# Side-chain swaps in a minibinder against a TetR family regulator

The starting binder covers a largely helical patch of its target, a TetR family transcriptional regulator from Actinomycetes, where a phenylalanine lies among arginines and threonines. All structures and binding outcomes here are computed predictions, not assay measurements.

Target sequence: MNWYSVPYHTAYQSDLRSEAGRMGDVTTPPATPPSDSLVERKQRRARQRIVEAADELFAQRGFDDVSVTDIAARAEVGRTTFFRYFGDKTEVVFAKERAMLDAIEAAGRDTAVAAAQGVREAIEQLRPIVVDLCERAAEDLAAYDRRAALLDQHVELRARDALKSRQIATRLGELLGERGTAEATAVLAAQVALGCYETARIRSRSGGDLVREAHAAFDELLALRAG

Starting binder, 87 residues: MDIMELIFAYINSLRQNGEEPTDESFAPLMEEVKKFPDNQEFVQKLKDSAEELDQDPEMKRDVLQVARLKLKQAGAEELLPLVEALE

Backbone model:
Amino acid sequence: MNWYSVPYHTAYQSDLRSEAGRMGDVTTPPATPPSDSLVERKQRRARQRIVEAADELFAQRGFDDVSVTDIAARAEVGRTTFFRYFGDKTEVVFAKERAMLDAIEAAGRDTAVAAAQGVREAIEQLRPIVVDLCERAAEDLAAYDRRAALLDQHVELRARDALKSRQIATRLGELLGERGTAEATAVLAAQVALGCYETARIRSRSGGDLVREAHAAFDELLALRAG
Amino acid sequence: MDIMELIFAYINSLRQNGEEPTDESFAPLMEEVKKFPDNQEFVQKLKDSAEELDQDPEMKRDVLQVARLKLKQAGAEELLPLVEALE
Repeated sequence: MNWYSVPYHTAYQSDLRSEAGRMGDVTTPPATPPSDSLVERKQRRARQRIVEAADELFAQRGFDDVSVTDIAARAEVGRTTFFRYFGDKTEVVFAKERAMLDAIEAAGRDTAVAAAQGVREAIEQLRPIVVDLCERAAEDLAAYDRRAALLDQHVELRARDALKSRQIATRLGELLGERGTAEATAVLAAQVALGCYETARIRSRSGGDLVREAHAAFDELLALRAG
Repeated sequence: MDIMELIFAYINSLRQNGEEPTDESFAPLMEEVKKFPDNQEFVQKLKDSAEELDQDPEMKRDVLQVARLKLKQAGAEELLPLVEALE
């Protein structure tokens, strides 16, 4: 069965396989009522224990030497509970991806922002969204730094991260299109904004630098003059 | 990946996609499960998972159905009582 490798191509699908388990939780249209029942809180608690257990084990033993069985045991859950939330241990590394896509979709529902009239204005519209993503990514500095170290050591994790980044760019472009921005402009602006996002990640020595480096990248870009 | 983990992951993917767990929706999984040749070892792995399956009745129902399909397709129906004993 090759369905684990399909996620590398899902960047071309707008749907991370309805991703509720792959990334911990897929943001879909709000088809579920905004309910916070006891069952839902218990489920979020179990999911969080899995994420914390995996993070600790990866730091202690390295990604390759940790199995799903190890994570489930540390989290004090059964393997069936693990697979309710994640399809494999790689998905646990990317547990925040759904929340980042949710944040982009929430920004797209802000109808106060008009269609951008050119690529500069489109990039300026995307800047606060990208900065917000950086703020969310760096909320837990230690977790950010541990994840960065894992990516640095594992090409398969870097490949999945690259697919995630392409999904972010796709959603940023779709957001601009929903605001009425011309498609060619939206595509270019989204790719440039992704470039600023990736530049900030490359330039940062730690999660503490991330937001500042995002602003620096956009500042440098927007200082360019037509020639 | 362990055969039980493969089954758990597939059934979970059906639920995440909003698909009903039916014999038809299990068909892609059964192509992989039939490659596990030792039916007695398969039943033993199922027994070894019994405690965790008891904690998840919906997963248990679907896993036991996959096990029934495997044993029937393999002509190993003499092992079905062992699967039913886990219910």

Binder helix 1 lies across target F83, while the binder's D2, E5 and E52 form salt bridges with target R79. Each design is made from the best so far, the incumbent, and compared with it. Swaps always refer to binder residues.

## 1. Y10→I

Y10, in helix 1, grazes target W3. The Y10→I variant is predicted to keep about the incumbent's binding strength and is not retained. I10 finds no stable partner, and in a shifted pose binder E5 meets target V68. The tyrosine's glancing contact seems to contribute little.

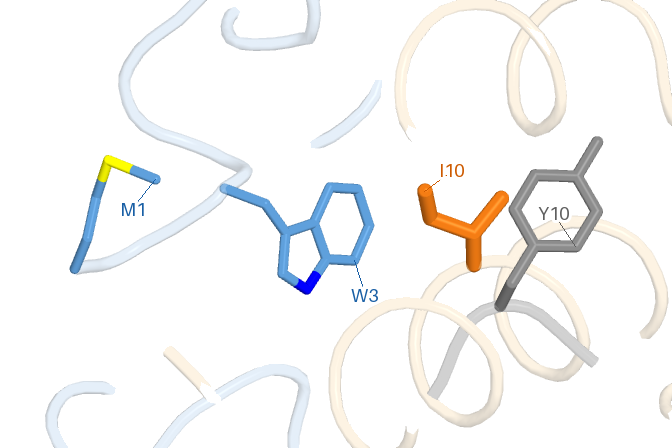
Y10→I near target M1 and W3, with the old side chain gray, the new one orange and target residues blue. In every panel, a dashed line is a polar contact in that particular model; only those that persist from model to model count as bonds in the text.

## 2. S49→N

S49, in helix 3, hydrogen-bonds to target R79. The binder bearing S49→N is predicted to engage the target less tightly, and the incumbent stands. No reliable pose emerges, but the longer amide may fit poorly where a small hydroxyl meets the arginine.

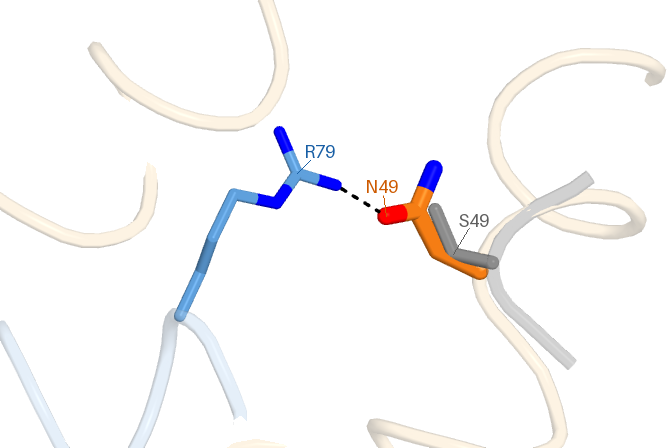
S49→N beside target R79.

## 3. A9→S/N12→R/S25→N/A74→S

In helix 1, A9 rests on target F83, while N12 hydrogen-bonds to that residue's backbone and lies against target F83 and R84. S25 in helix 2 and A74 in helix 4 make no lasting contact.

The model predicts greatly impaired binding, and the swaps are dropped. The binder cannot be placed with confidence. Lost contacts around target F83 are a plausible cause, although this design cannot single out one swap.

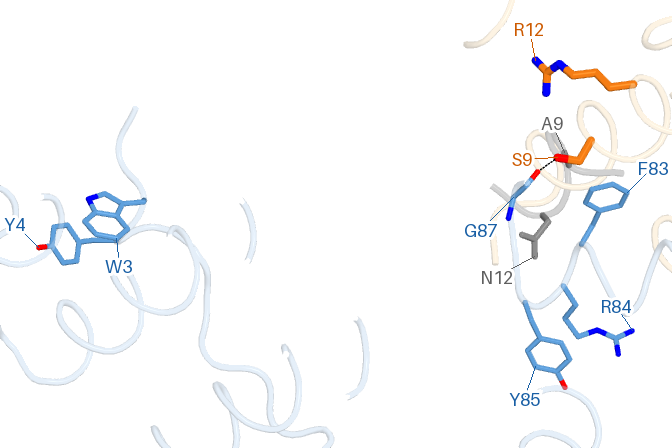
A9→S/N12→R with target W3, Y4, F83 and R84.

## 4. S49→K

Lysine replaces the serine that hydrogen-bonds to target R79. Predicted affinity turns out far lower, so serine stays. No dependable pose is found, but a positive charge beside the arginine would likely be repelled. Together with the asparagine result, this suggests a preference for a small, uncharged side chain.

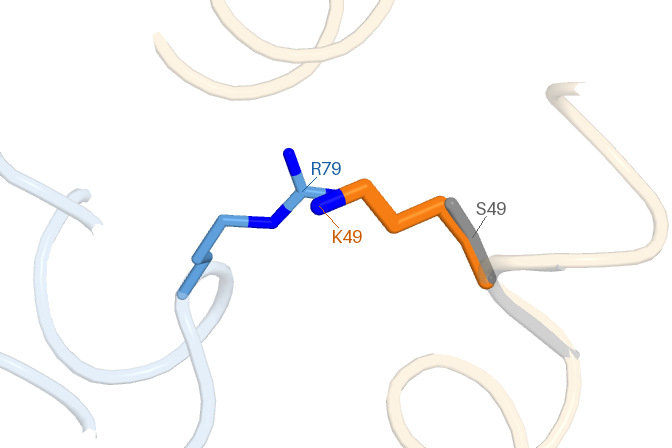
S49→K laid onto the earlier design's pose, beside target R79.

## 5. Q16→K

Q16, in helix 1, hydrogen-bonds to the backbone of target R84. In the Q16→K variant, modelled recognition of the target is about the same, and the incumbent remains. The pose shifts and K16 bonds to the backbone of target Y85, apparently an even trade.

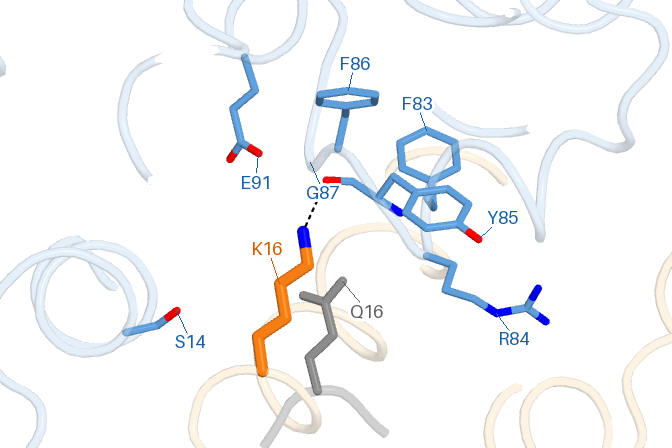
Q16→K with target R84, Y85 and E91.

## 6. E32→Q

E32, in helix 2, only brushes target M1. The E32→Q interaction roughly matches the incumbent's computed strength, and the swap is left behind. Q32 has no persistent contact in the shifted pose, so the charge probably matters little here.

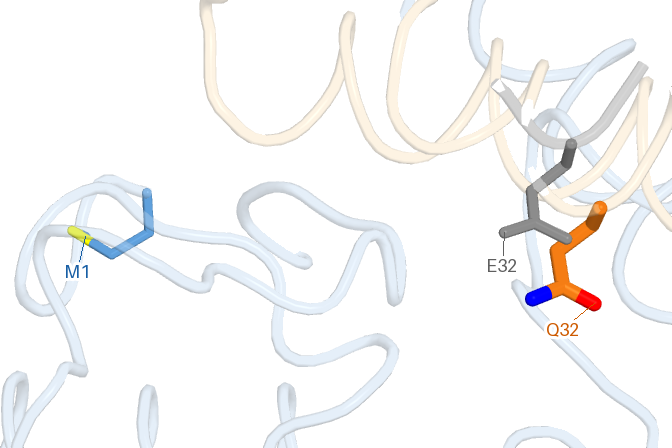
E32→Q near target M1.

## 7. F8→Y

F8, in helix 1, sits against target R79, T80 and F83. The binder bearing F8→Y is predicted to engage the target more tightly and becomes the incumbent.

Y8 keeps the same partners, while a pose shift moves the packing of binder E5 from target R79 to V68. A hydroxyl may suit this partly polar site, but no new hydrogen bond appears and the contacts do not clearly explain the gain.

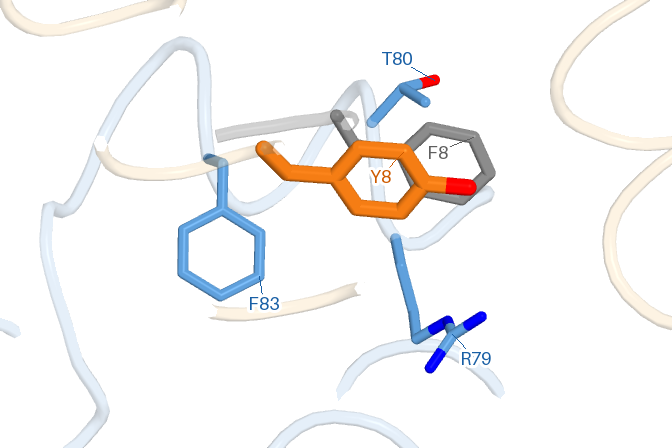
F8→Y with target R79, T80 and F83.

## 8. N12→R

N12 touches target F83 and hydrogen-bonds to its backbone. The model predicts severely impaired binding for N12→R, which is rejected. There is no trustworthy pose, but the arginine may be repelled by target R79 and R84. This swap alone could account for the loss in design 3.

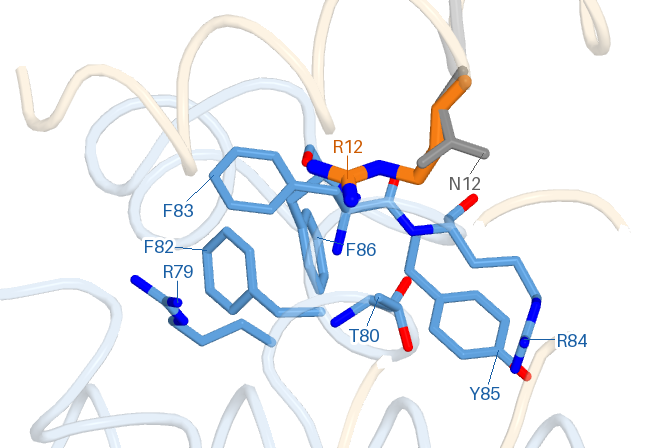
N12→R laid onto the earlier design's pose, with target R79, F83 and R84.

## 9. N12→W

Tryptophan replaces the same asparagine, removing the amide that bonds to target F83. Predicted affinity turns out higher, and N12→W is carried forward.

W12 lies against target Y85, F86, G87 and E91. The pose shifts, bringing binder L6 and Y10 onto target W3, while target R79 loses its hydrogen bond to binder S49 and its salt bridge to binder E52. The broad indole ring probably buries enough surface to outweigh these losses.

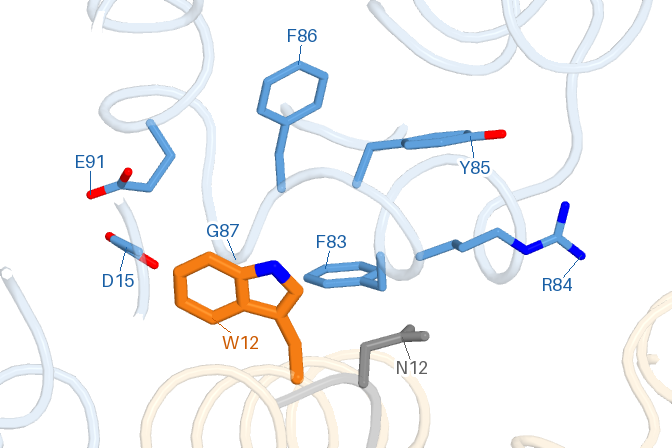
N12→W with target F83, Y85, F86, G87 and E91.

## 10. Y8→F/W12→R/Q16→E/E77→Y

Y8 covers target R79, T80 and F83, and W12 covers the stretch around target F86. Q16 skims target D15, and E77 in helix 5 has no stable partner.

Modelled recognition is far poorer, and the incumbent holds. The binder's placement is uncertain. The design undoes both earlier gains and repeats the arginine of design 8, which likely explains much of the loss, although the swaps are not separated.

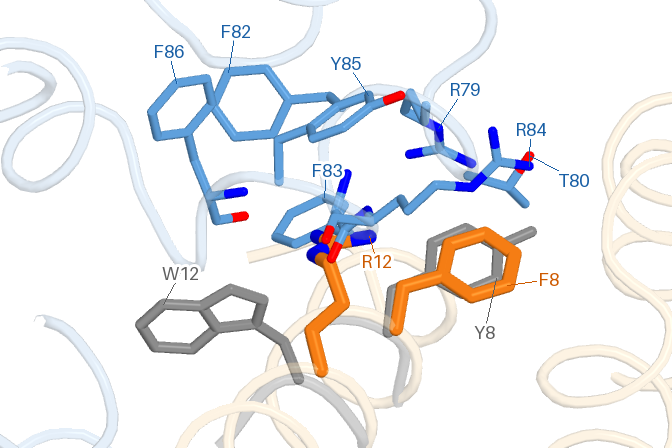
Y8→F/W12→R laid onto the earlier design's pose, with target R79, F83, R84 and F86.

## 11. D2→E/A9→V/W12→N/E32→S

D2, in the opening loop, forms a salt bridge with target R79. A9 contacts target Y4 and F83, W12 lies around target F86, and E32 now rests on target W3.

The predicted interaction loses strength, and the design is discarded. E2 keeps the salt bridge, V9 meets target F83 and G87, N12 bonds to the target F83 backbone, and S32 loses steady contact. Binder S49 and E52 regain their bonds to target R79, but binder L6 and Y10 leave target W3. The recovered polar contacts apparently cannot replace the lost packing.

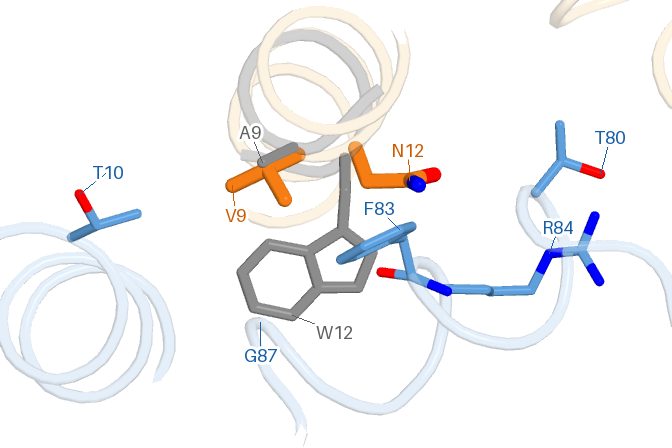
A9→V/W12→N with target F83, R84 and G87, the old binder laid onto the new pose.

## 12. S13→I/Q16→T/N17→Q/E52→W

In helix 1, S13 and Q16 lightly touch target W3 and D15 respectively, and N17 rests on target A11. E52, in helix 3, fits against target G78, R79 and T80, hydrogen-bonding to the backbone there and to the threonine side chain.

This binder is predicted to engage the target far less tightly and is set aside. No convincing pose results. Replacing the hydrogen-bonded carboxylate with a bulky ring is a likely cause, but E52→W is not tested alone.

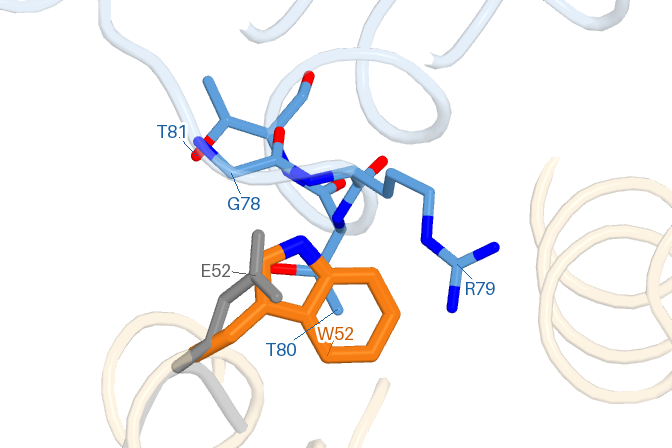
E52→W laid onto the earlier design's pose, with target G78, R79, T80 and T81.

## 13. S13→N

S13 makes only marginal contact with target W3. The model predicts essentially unaltered binding for S13→N, and the incumbent stays. N13 has no steady partner, and the shifted pose separates binder L6 and Y10 from target W3, and binder Y8 from target R79. The contacts do not explain why this costs so little.

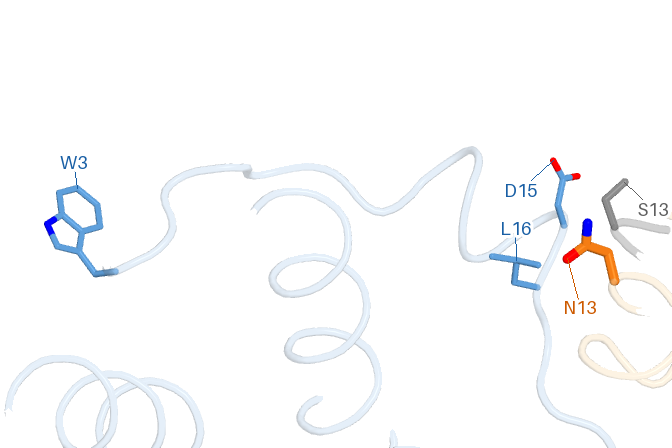
S13→N near target W3, D15 and L16.

## 14. Y10→L/S13→N/E19→L/D56→T

Y10 leans on target W3, which S13 grazes. Both E19 and D56 lie in loops, the former without lasting contact and the latter in a salt bridge with target R84.

Predicted affinity turns out higher, and all four swaps enter the incumbent. T56 hydrogen-bonds to target T80 and nestles against target T80, T81 and R84. In the shifted pose, binder N13 and W12 meet target W3, and binder E52 recovers its salt bridge to target R79. L10 only brushes target W3 and V6, and L19 has no stable contact. Threonine's pairing of hydroxyl and methyl may suit this site, but its contribution is not isolated.

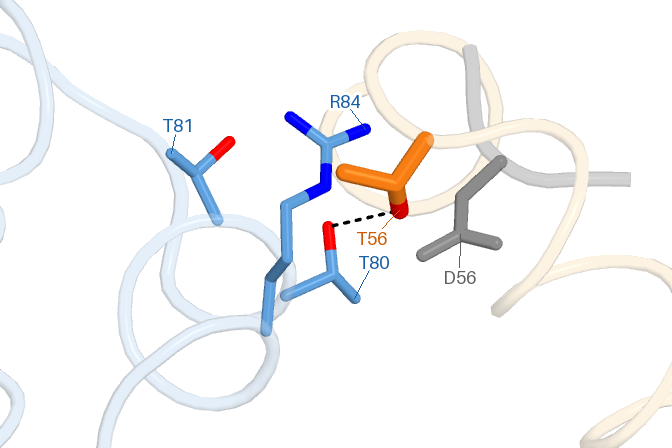
D56→T with target T80, T81 and R84.

## 15. A9→V/W12→N/L19→E/E58→N

A9 touches target W3 and F83. W12 contacts target W3, F86, G87 and E91 and bonds to the target Y85 backbone. L19 has no steady partner, and E58 in helix 4 forms a salt bridge with target R84.

Modelled recognition is poorer, and the swaps are not kept. In a different pose, V9 retains target F83, while N12 bonds to that residue's backbone and touches target F86 and G87. E19 remains unengaged, and N58 merely skims target D15. Losing the indole and the salt bridge may both contribute.

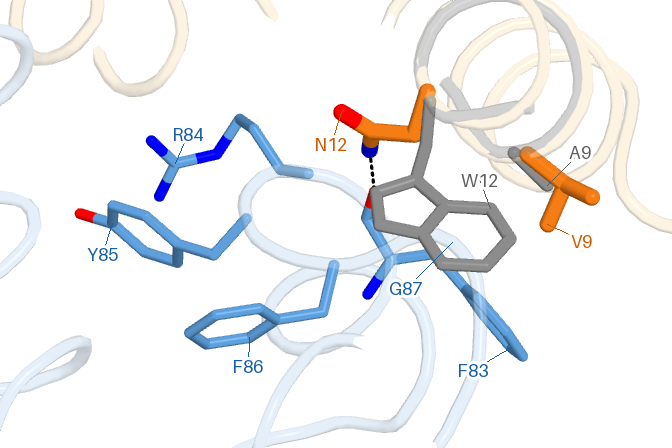
A9→V/W12→N with target F83, F86 and G87, the old binder laid onto the new pose.

## What the predictions favor

Design 14 is the best overall, with far better predicted binding than the start and a confidently modelled interface. It carries F8→Y/Y10→L/N12→W/S13→N/E19→L/D56→T.

Final binder: MDIMELIYALIWNLRQNGLEPTDESFAPLMEEVKKFPDNQEFVQKLKDSAEELDQTPEMKRDVLQVARLKLKQAGAEELLPLVEALE

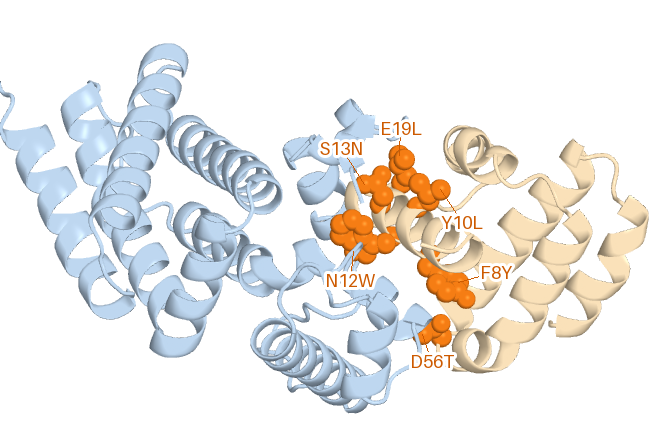
The final complex, with the target pale blue, the binder pale orange and side chains that differ from the start as orange spheres.

The predictions favor aromatic side chains on binder helix 1: tyrosine at 8 against target R79, T80 and F83, and tryptophan at 12 against target W3, F86, G87 and E91. Each is supported by a single swap. On the weaker evidence of contacts and combined swaps, they favor acidic binder residues at 2, 5 and 52 around target R79 and at 58 beside target R84, a small alanine at 9 against target F83, and threonine at 56 beside target T80.

Binder positions 10, 13, 16 and 32 tolerate the single swaps tried. The predictions argue against arginine at 12 and lysine or asparagine at 49, and, less directly, against a bulky ring at 52.